# Designing a minibinder for an ANTAR domain-containing protein

The target is an ANTAR domain-containing protein from Micrococcales, possibly just one domain of it, and the starting design is a 91-residue minibinder.

Target sequence: MGLCGSNTGALSDEDSAIGLALVDVATISLLHEQALRESTLVNDQLQRALNSRVLIEQAKAVIAQMNGVDMNEAFARLARYARPDHLNLREPSGKIVEGSLAL

Starting design: SPEAIKIEPKGAKRLLKINKKVEELDSRVIPGDKNSKAIQKAIDKIFKLQLRIKELLKKIAGSSDPKKIKKLEKRAEKLFKRVNKLLAKFN

Predicted starting complex, target first:
């Protein structure tokens, strides 16, 4: 990103000040874009984390209602299904809520 | 999801750190075990508090009124403190 004046090879004080200002604006713009990307990633990560927990609570409620058991027993069934194979609880919970898996 | 994008980012990072601690607590739960009931009850309480904090952080992100933001931040901080107190019971 060169600055071109009418004088070759020599930068005036005005050309140097314009060049420094352009670098400052570019730097601020890059930092702002990086901050926006980080904010989006953090918000997406939080949404996924909380949505997984909501889904697990919904699955427990389905198990409890369908089988006439309390929420503690509903969780025990879900965890016993998932833990022998080290499955996280999200995937079986989604299937339970959708009705493709019954415990 | 539009809701995921409109949450105050510093508070969202704090909720993610809380969620990691909740996952560690959850890993100690033995299904059907009496000694795990206290942990499970704490996890359920923390989850409800996380949802309330998330709604406050959403309102903060959507506001340009400094007085409203300050009030909402005070409310969110009280709930963060309650979460940390529950977590502290189990180290």
């Amino acid at each position: 990103m060169g600055l071109c004046g009418s004088n070759t090879g020599a930068l005036s004080d005005e050309d140097s000040a314009i060049g420094l200002a352009l670098v400052d604006v570019a730097t601020i713009s890059l930092l702002h874009e990086q901050a926006l990307r980080e904010s989006t990633l953090v918000n997406d990560q939080l949404q996924r984390a909380l949505n997984s927990r909501v889904l697990i609570e919904q699955a427990k409620a389905v198990i409890a209602q369908m089988n006439g058991v309390d929420m503690n027993e509903a969780f025990a069934r879900l965890a016993r299904y998932a833990r022998p194979d080290h499955l996280n609880l999200r995937e079986p919970s989604g299937k339970i809520v959708e009705g493709s898996l019954a415990l | 999801s539009p809701e995921a994008i409109k949450i105050e980012p510093k508070g969202a990072k704090r909720l993610l750190k809380i969620n990691k601690k909740v996952e560690e607590l959850d890993s100690r739960v033995i299904p059907g075990d009496k000694n795990s009931k206290a942990i499970q009850k704490a996890i359920d309480k923390i989850f409800k508090l996380q949802l309330r904090i998330k709604e406050l952080l959403k309102k903060i992100a959507g506001s340009s009124d400094p007085k409203k933001i300050k009030k909402l931040e005070k409310r969110a901080e009280k709930l963060f403190k309650r979460v940390n107190k529950l977590l502290a019971k189990f180290n």

The binder meets a largely helical surface. Its Ile7, in an N-terminal loop, makes a backbone hydrogen bond to the target's Asn43. Along binder helix 1, Pro9, Lys13, Leu15 and Leu16 cover the target's Ser39, Val42, Gln45 and Leu46. From helix 2, Phe47 lies across the target's Arg53, Val54 and Glu57, while Gln50 and Lys54 rest on the target's Leu50.

All structures and binding effects here are predicted by computer, not measured in a laboratory. Each step mutates the current lead, the best design so far, and is compared with it.

## Step 1: L16Y

With L16Y, predicted binding is far weaker. The binder's Leu16 rests against the target's Gln45 and Leu46, and the variant has no reliable pose. An aromatic ring may be too bulky here.

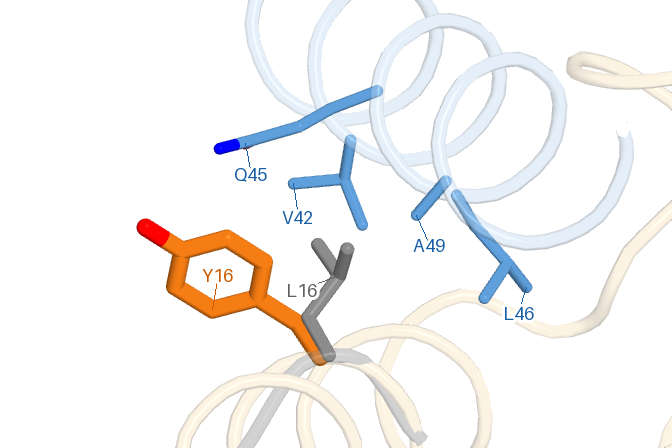
L16Y overlaid on the earlier pose, with the old side chain gray, the new one orange and target Val42, Gln45, Leu46 and Ala49 blue. In every panel, a dashed line is a polar contact in that particular model; some don't hold up in repeat predictions, and the text doesn't count them.

## Step 2: L16N

The predicted effect of L16N is strongly negative. Again the binder finds no dependable placement. Asparagine is near leucine's size but polar, so the position seems to need both a suitable shape and hydrophobicity.

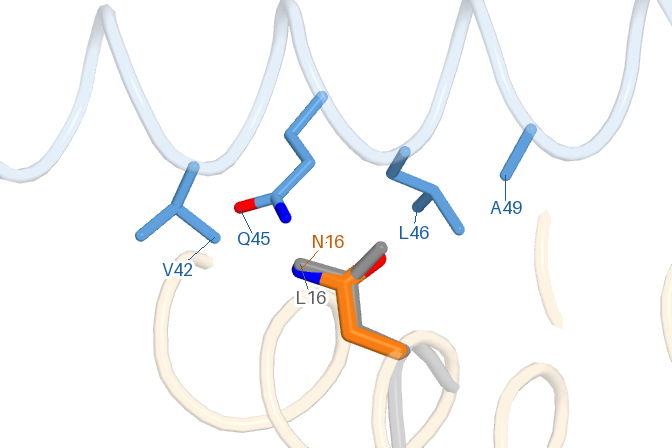
L16N overlaid on the earlier pose, near target Gln45 and Leu46.

## Step 3: E23D and D44E

E23D with D44E makes predicted binding much stronger, and the variant becomes the current lead. On helix 1, Glu23 has no steady contact, whereas the shorter Asp23 forms a salt bridge with the target's Arg53, as does the binder's Asp26. On helix 2, Glu44 loses Asp44's close approach to the like-charged target Glu57. The binder's Lys6 also settles against the target's Thr40 and Asn43. Added attraction and relieved repulsion could both contribute.

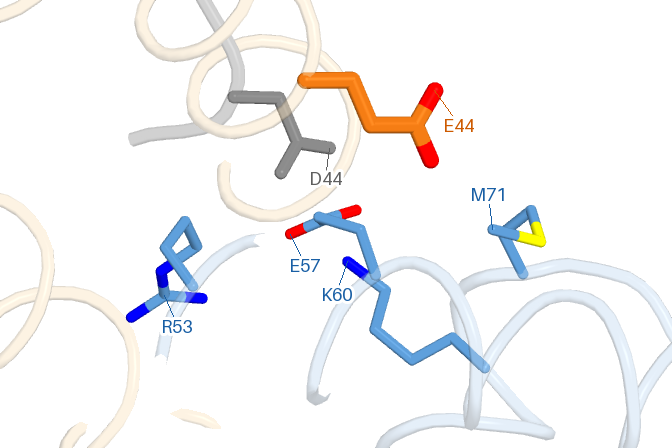
D44E with target Arg53, Glu57, Lys60 and Met71.

## Step 4: Q40R

Q40R weakens predicted binding. Gln40, on helix 2, hydrogen-bonds to the target's Lys60, and arginine puts a positive charge beside that lysine instead. Repulsion and the loss of the binder's Asp26 salt bridge probably outweigh new contact with the target's Phe75.

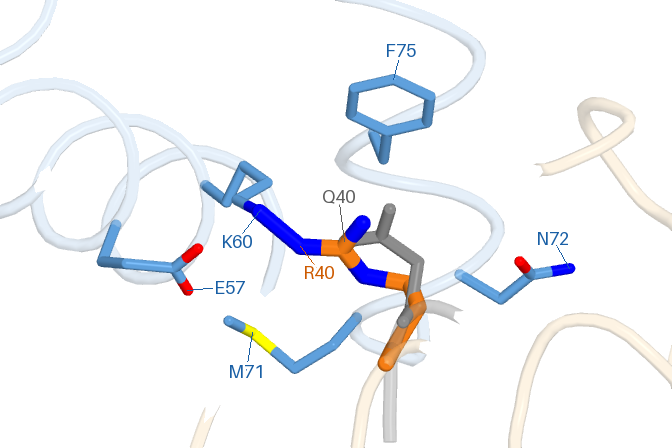
Q40R with target Lys60, Asn72 and Phe75.

## Step 5: E44S

Predicted binding is essentially unchanged by E44S. Neither glutamate nor serine touches the target steadily, so a long acidic side chain seems unnecessary here. The current lead keeps Glu44.

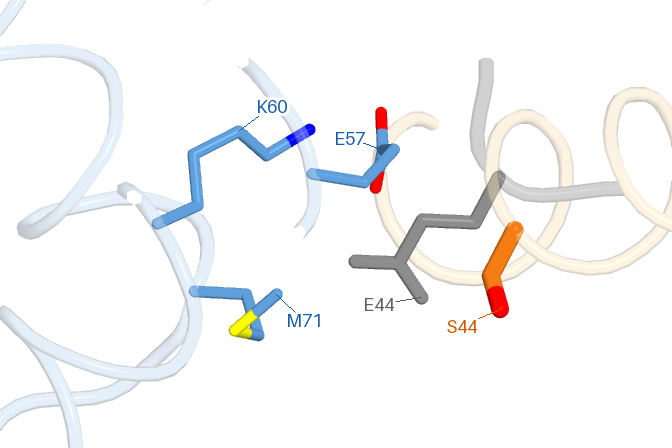
E44S with target Glu57, Lys60 and Met71.

## Step 6: A12K and F47M

Together, A12K and F47M have a large negative predicted effect, leaving no trustworthy pose. Ala12, on helix 1, grazes the target's Val42 and Leu46, a nonpolar spot that may not accommodate lysine. Methionine removes the ring lying on the target's Arg53 and Val54. Either could be responsible.

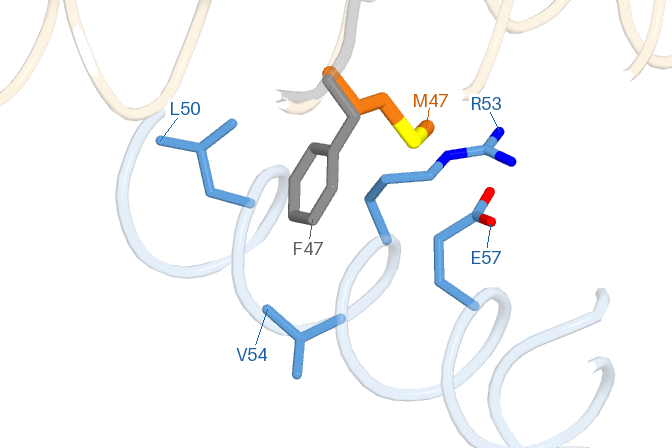
F47M overlaid on the earlier pose, near target Arg53 and Val54.

## Step 7: I43Y

For I43Y, predicted binding is weaker. Ile43, on helix 2, brushes the target's Arg53 and Glu57, and the larger tyrosine only brushes that arginine. Other binder residues gain contacts, so the contacts do not explain the decline.

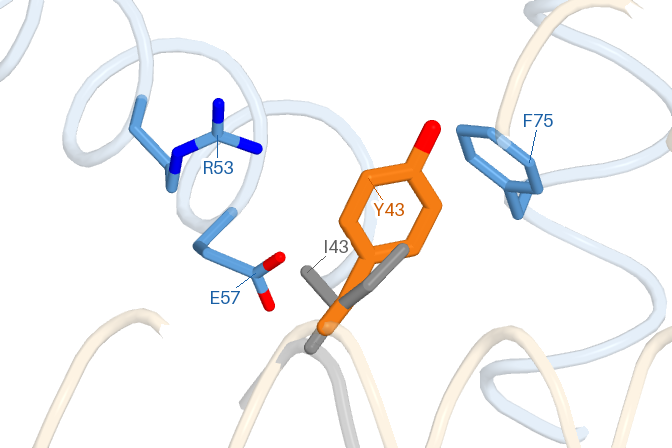
I43Y with target Arg53, Glu57 and Phe75.

## Step 8: I7Y and D23K

Predicted binding falls sharply with I7Y and D23K, and the binder's position becomes uncertain. Lysine turns Asp23's attraction to the target's Arg53 into likely repulsion. Tyrosine may also disturb the loop's backbone hydrogen bond to the target's Asn43.

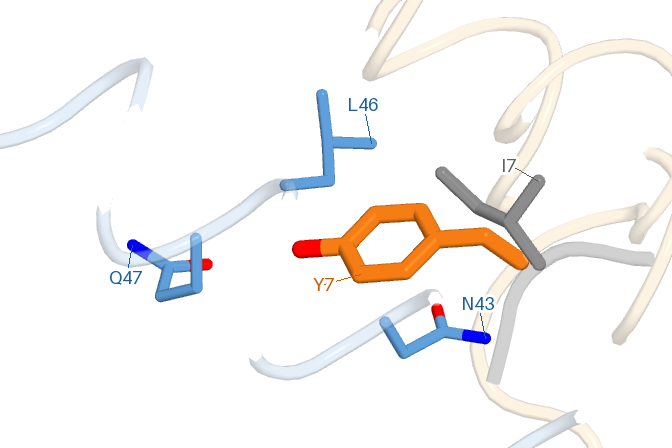
I7Y overlaid on the earlier pose, near target Asn43, Leu46 and Gln47.

## Step 9: Q50D and K54N

The pair Q50D and K54N is predicted to bind far more weakly. Both helix 2 positions still touch the target's Leu50, and Asn54 keeps lysine's hydrogen bond to the target's Gln47. Further off, the binder's Lys6 and Gln40 lose contacts. Shorter polar groups may cover the target's leucine poorly, but the local contacts give no clear cause.

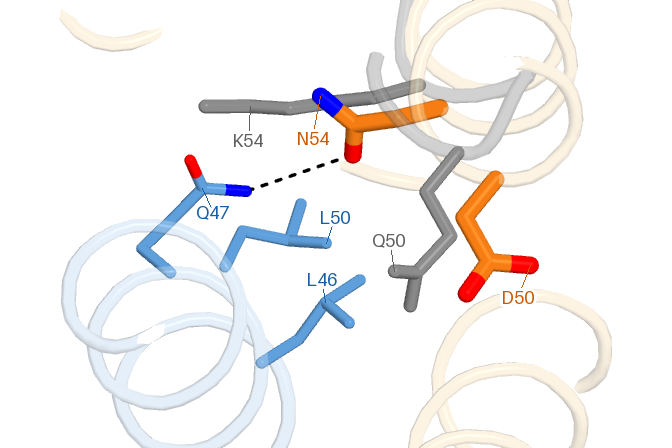
K54N and Q50D with target Leu46, Gln47 and Leu50.

## Step 10: L16V and F47D

L16V plus F47D gives a strongly negative predicted effect and no credible pose. Valine may be too short to reach the target's Gln45 and Leu46, while aspartate trades a ring for a negative charge near the target's Glu57. Their effects cannot be separated.

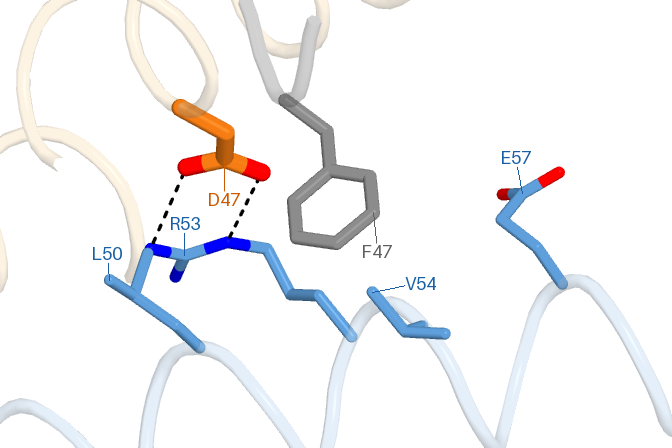
F47D with target Leu50, Arg53, Val54 and Glu57.

## Step 11: D26G

The predicted effect of D26G is negative. The binder's Asp26 pairs with the target's Arg53 and leans on the target's Phe75. Glycine loses the salt bridge and hardly reaches the ring, and it may also loosen helix 1.

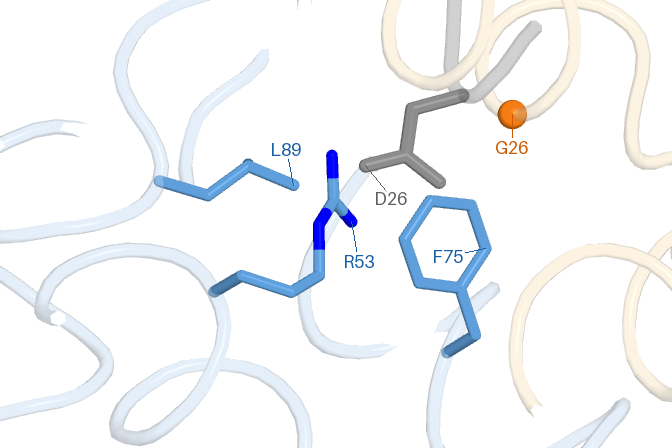
D26G with target Arg53, Phe75 and Leu89.

## Step 12: A12G and K37D

Combining A12G and K37D greatly weakens predicted binding. On helix 2, Asp37 gains a hydrogen bond to the target's Asn72, which Lys37 only skims. Gly12, however, no longer reaches the target's Leu46, and the binder's Ile7 loses its backbone hydrogen bond. A looser N-terminal end may be the cost, though neither mutation is isolated.

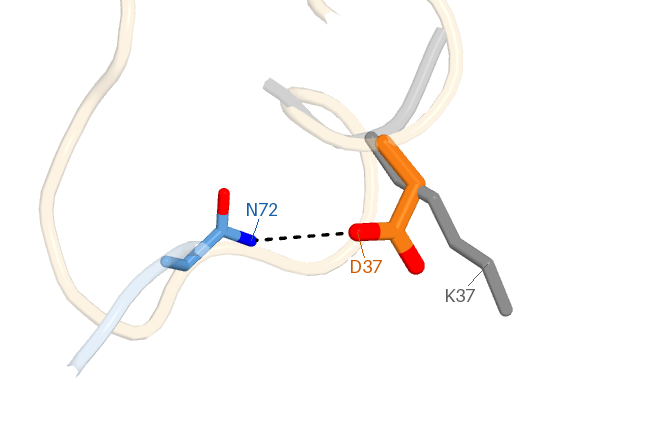
K37D beside target Asn72, with the old binder overlaid on the new pose.

## Step 13: P9N and K13V

With P9N and K13V, predicted binding is much weaker, and no pose is convincing. In the current lead, Pro9 rests on the target's Ser39, and Lys13 lies along the target's Val42 while pairing with its Glu38. Valine cannot form that salt bridge, and asparagine lacks proline's rigidity, so both could matter.

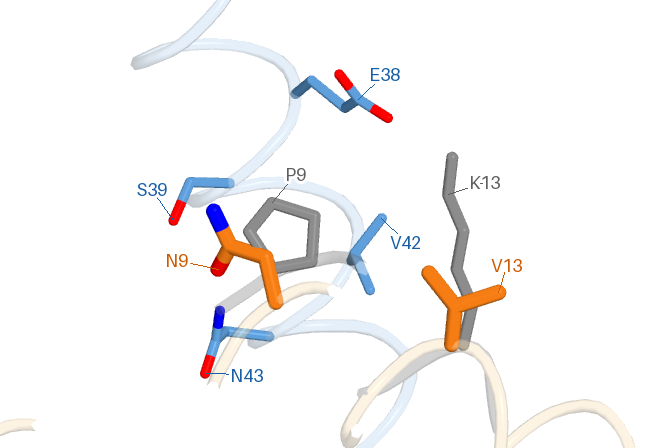
P9N and K13V overlaid on the earlier pose, near target Glu38, Ser39 and Val42.

## Step 14: K37H and Q40D

K37H and Q40D have a large negative predicted effect. Locally the chemistry looks favorable: His37 hydrogen-bonds to the target's Asn72, and Asp40 turns the hydrogen bond with the target's Lys60 into a salt bridge. But the binder's Lys6 loses its contacts, and its Lys54 loses a hydrogen bond. Gains at one end may strain the fit at the other.

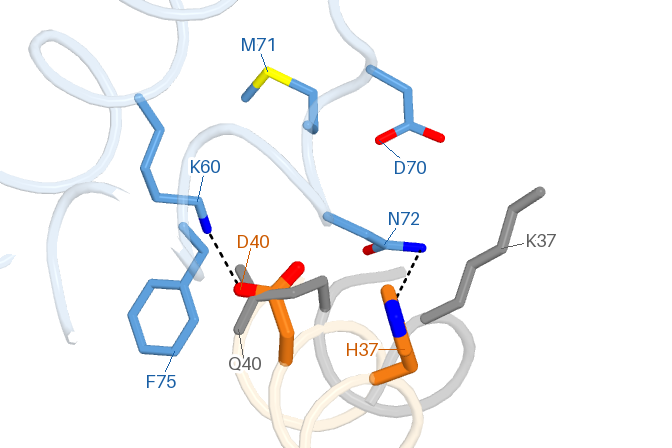
Q40D and K37H with target Lys60, Asn72 and Phe75.

## Step 15: I7D and F47L

Predicted binding drops steeply with I7D and F47L, and the binder has no well-defined placement. Aspartate puts a charge in the loop near the target's Leu46, while leucine offers the target's Arg53 and Val54 no flat ring. Which matters more is unresolved.

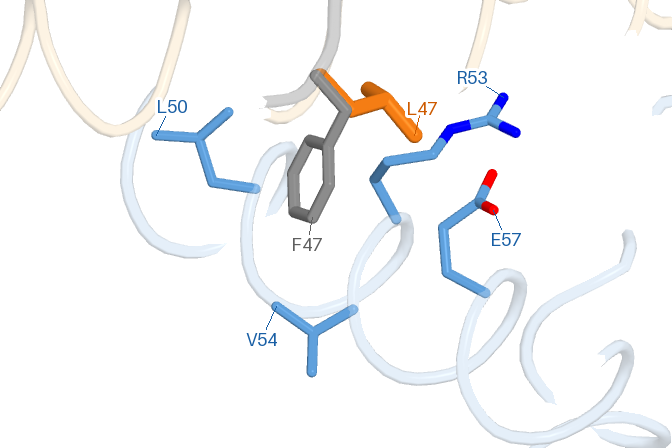
F47L overlaid on the earlier pose, near target Arg53 and Val54.

## Step 16: D26N

D26N makes predicted binding far weaker. Asparagine keeps contact with the target's Phe75 but loses the salt bridge to its Arg53, and the binder's Lys6 contacts disappear too. Glycine and asparagine both remove the charge, which suggests that it matters, though this does not explain why asparagine fares worse.

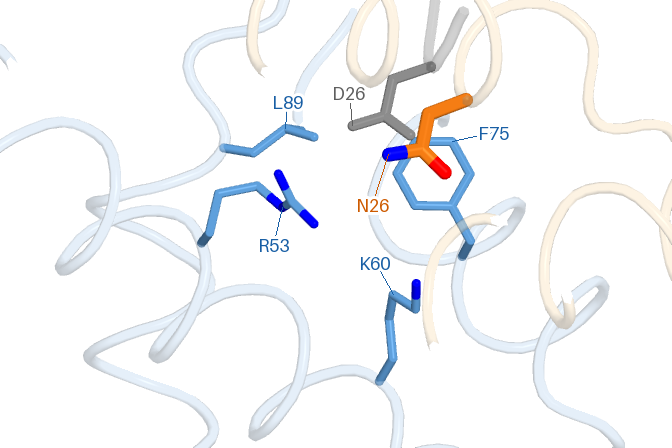
D26N with target Arg53, Phe75 and Leu89.

## Step 17: P31A

P31A has a positive predicted effect and is carried into the current lead. Pro31, at the far end of helix 1, sits against the target's Ala76, whereas alanine just grazes the target's Arg83. The binder's Ile30 now reaches the target's Ala79, and Asp26 moves from the target's Phe75 to its Leu89, while the binder's Gln40 loses contacts. Removing the rigid proline may let this end settle more closely.

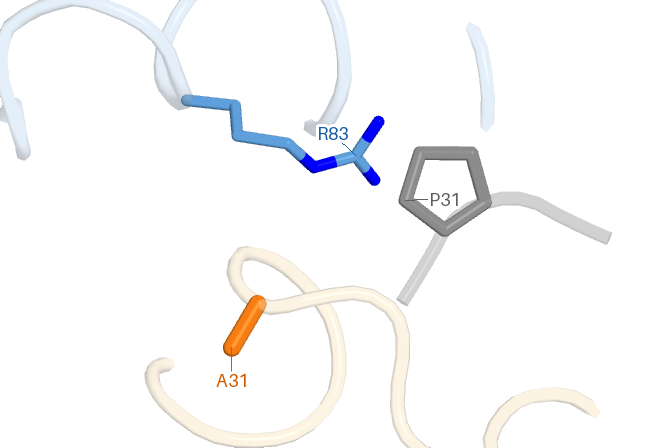
P31A beside target Arg83, with the old binder overlaid on the new pose.

## Step 18: A12R

For A12R, the predicted effect is strongly negative. Arginine presses on the target's Leu46, which alanine only brushes, but the pose shifts. The binder's Lys6 contacts and Ile7 backbone hydrogen bond are lost, suggesting too little room for a long, charged side chain.

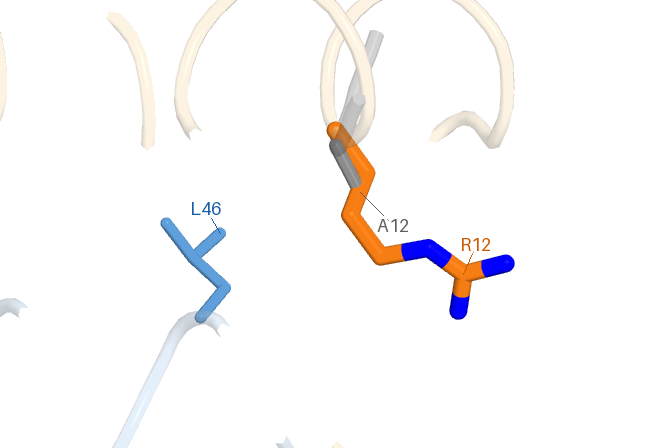
A12R beside target Leu46, with the old binder overlaid on the new pose.

## Step 19: V22L and F47Q

V22L with F47Q strengthens predicted binding, and both mutations are kept. Leu22, on helix 1, lies against the target's Arg53, as valine does. Gln47 gives up phenylalanine's contact with the target's Val54 but hydrogen-bonds to the target's Arg53 and Glu57. An amide both donates and accepts hydrogen bonds, which suits this oppositely charged pair. The binder's Glu44 also loses both repulsion from the target's Glu57 and a salt bridge to its Lys60. Neither mutation can take sole credit.

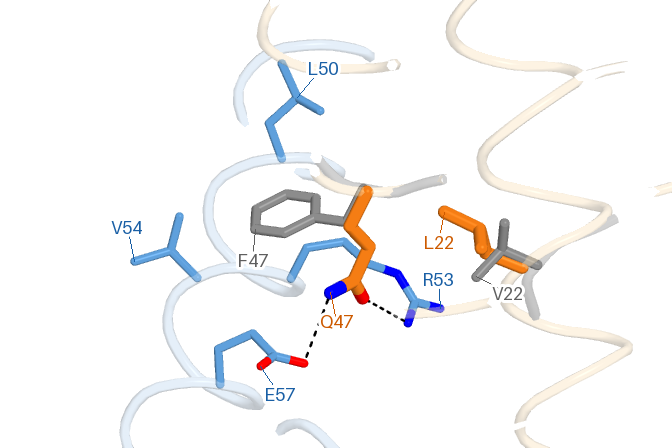
F47Q and V22L with target Arg53, Val54 and Glu57.

## The final design

The best design overall carries V22L, E23D, P31A, D44E and F47Q. Its interface is confidently modelled, and its predicted binding is far stronger than the starting design's.

Final sequence: SPEAIKIEPKGAKRLLKINKKLDELDSRVIAGDKNSKAIQKAIEKIQKLQLRIKELLKKIAGSSDPKKIKKLEKRAEKLFKRVNKLLAKFN

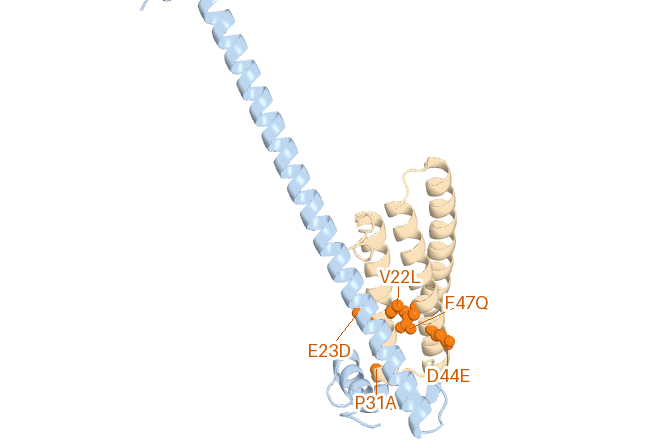
The final complex, with the target pale blue, the binder pale orange and side chains that differ from the start as orange spheres.

## What this target wants from a binder

The predictions favor surrounding the target's Arg53. The binder's Asp23 and Asp26 supply negative charge, Leu22 supplies nonpolar contact, and Asn19 and Gln47 supply hydrogen bonds, with Gln47 also engaging the target's Glu57.

Around the target's Val42 and Leu46, they favor a snug nonpolar fit from the binder's Leu15, Leu16 and small Ala12. Lys13 pairs with the target's Glu38, and the binder's N-terminal loop holds the target's Asn43. The binder's Gln50 and Lys54 cover the target's Leu50. At the far end, alanine is preferred to proline at binder position 31, with Ile30 nestled among the target's Ala79, Ala82, Arg83 and Leu89.

The predictions argue against aromatic or polar replacements for the binder's Leu16, arginine at its positions 12 or 40, tyrosine at 43, and removing the charge at 26. They also warn against judging by one new hydrogen bond or salt bridge, since a local gain can accompany losses across the interface.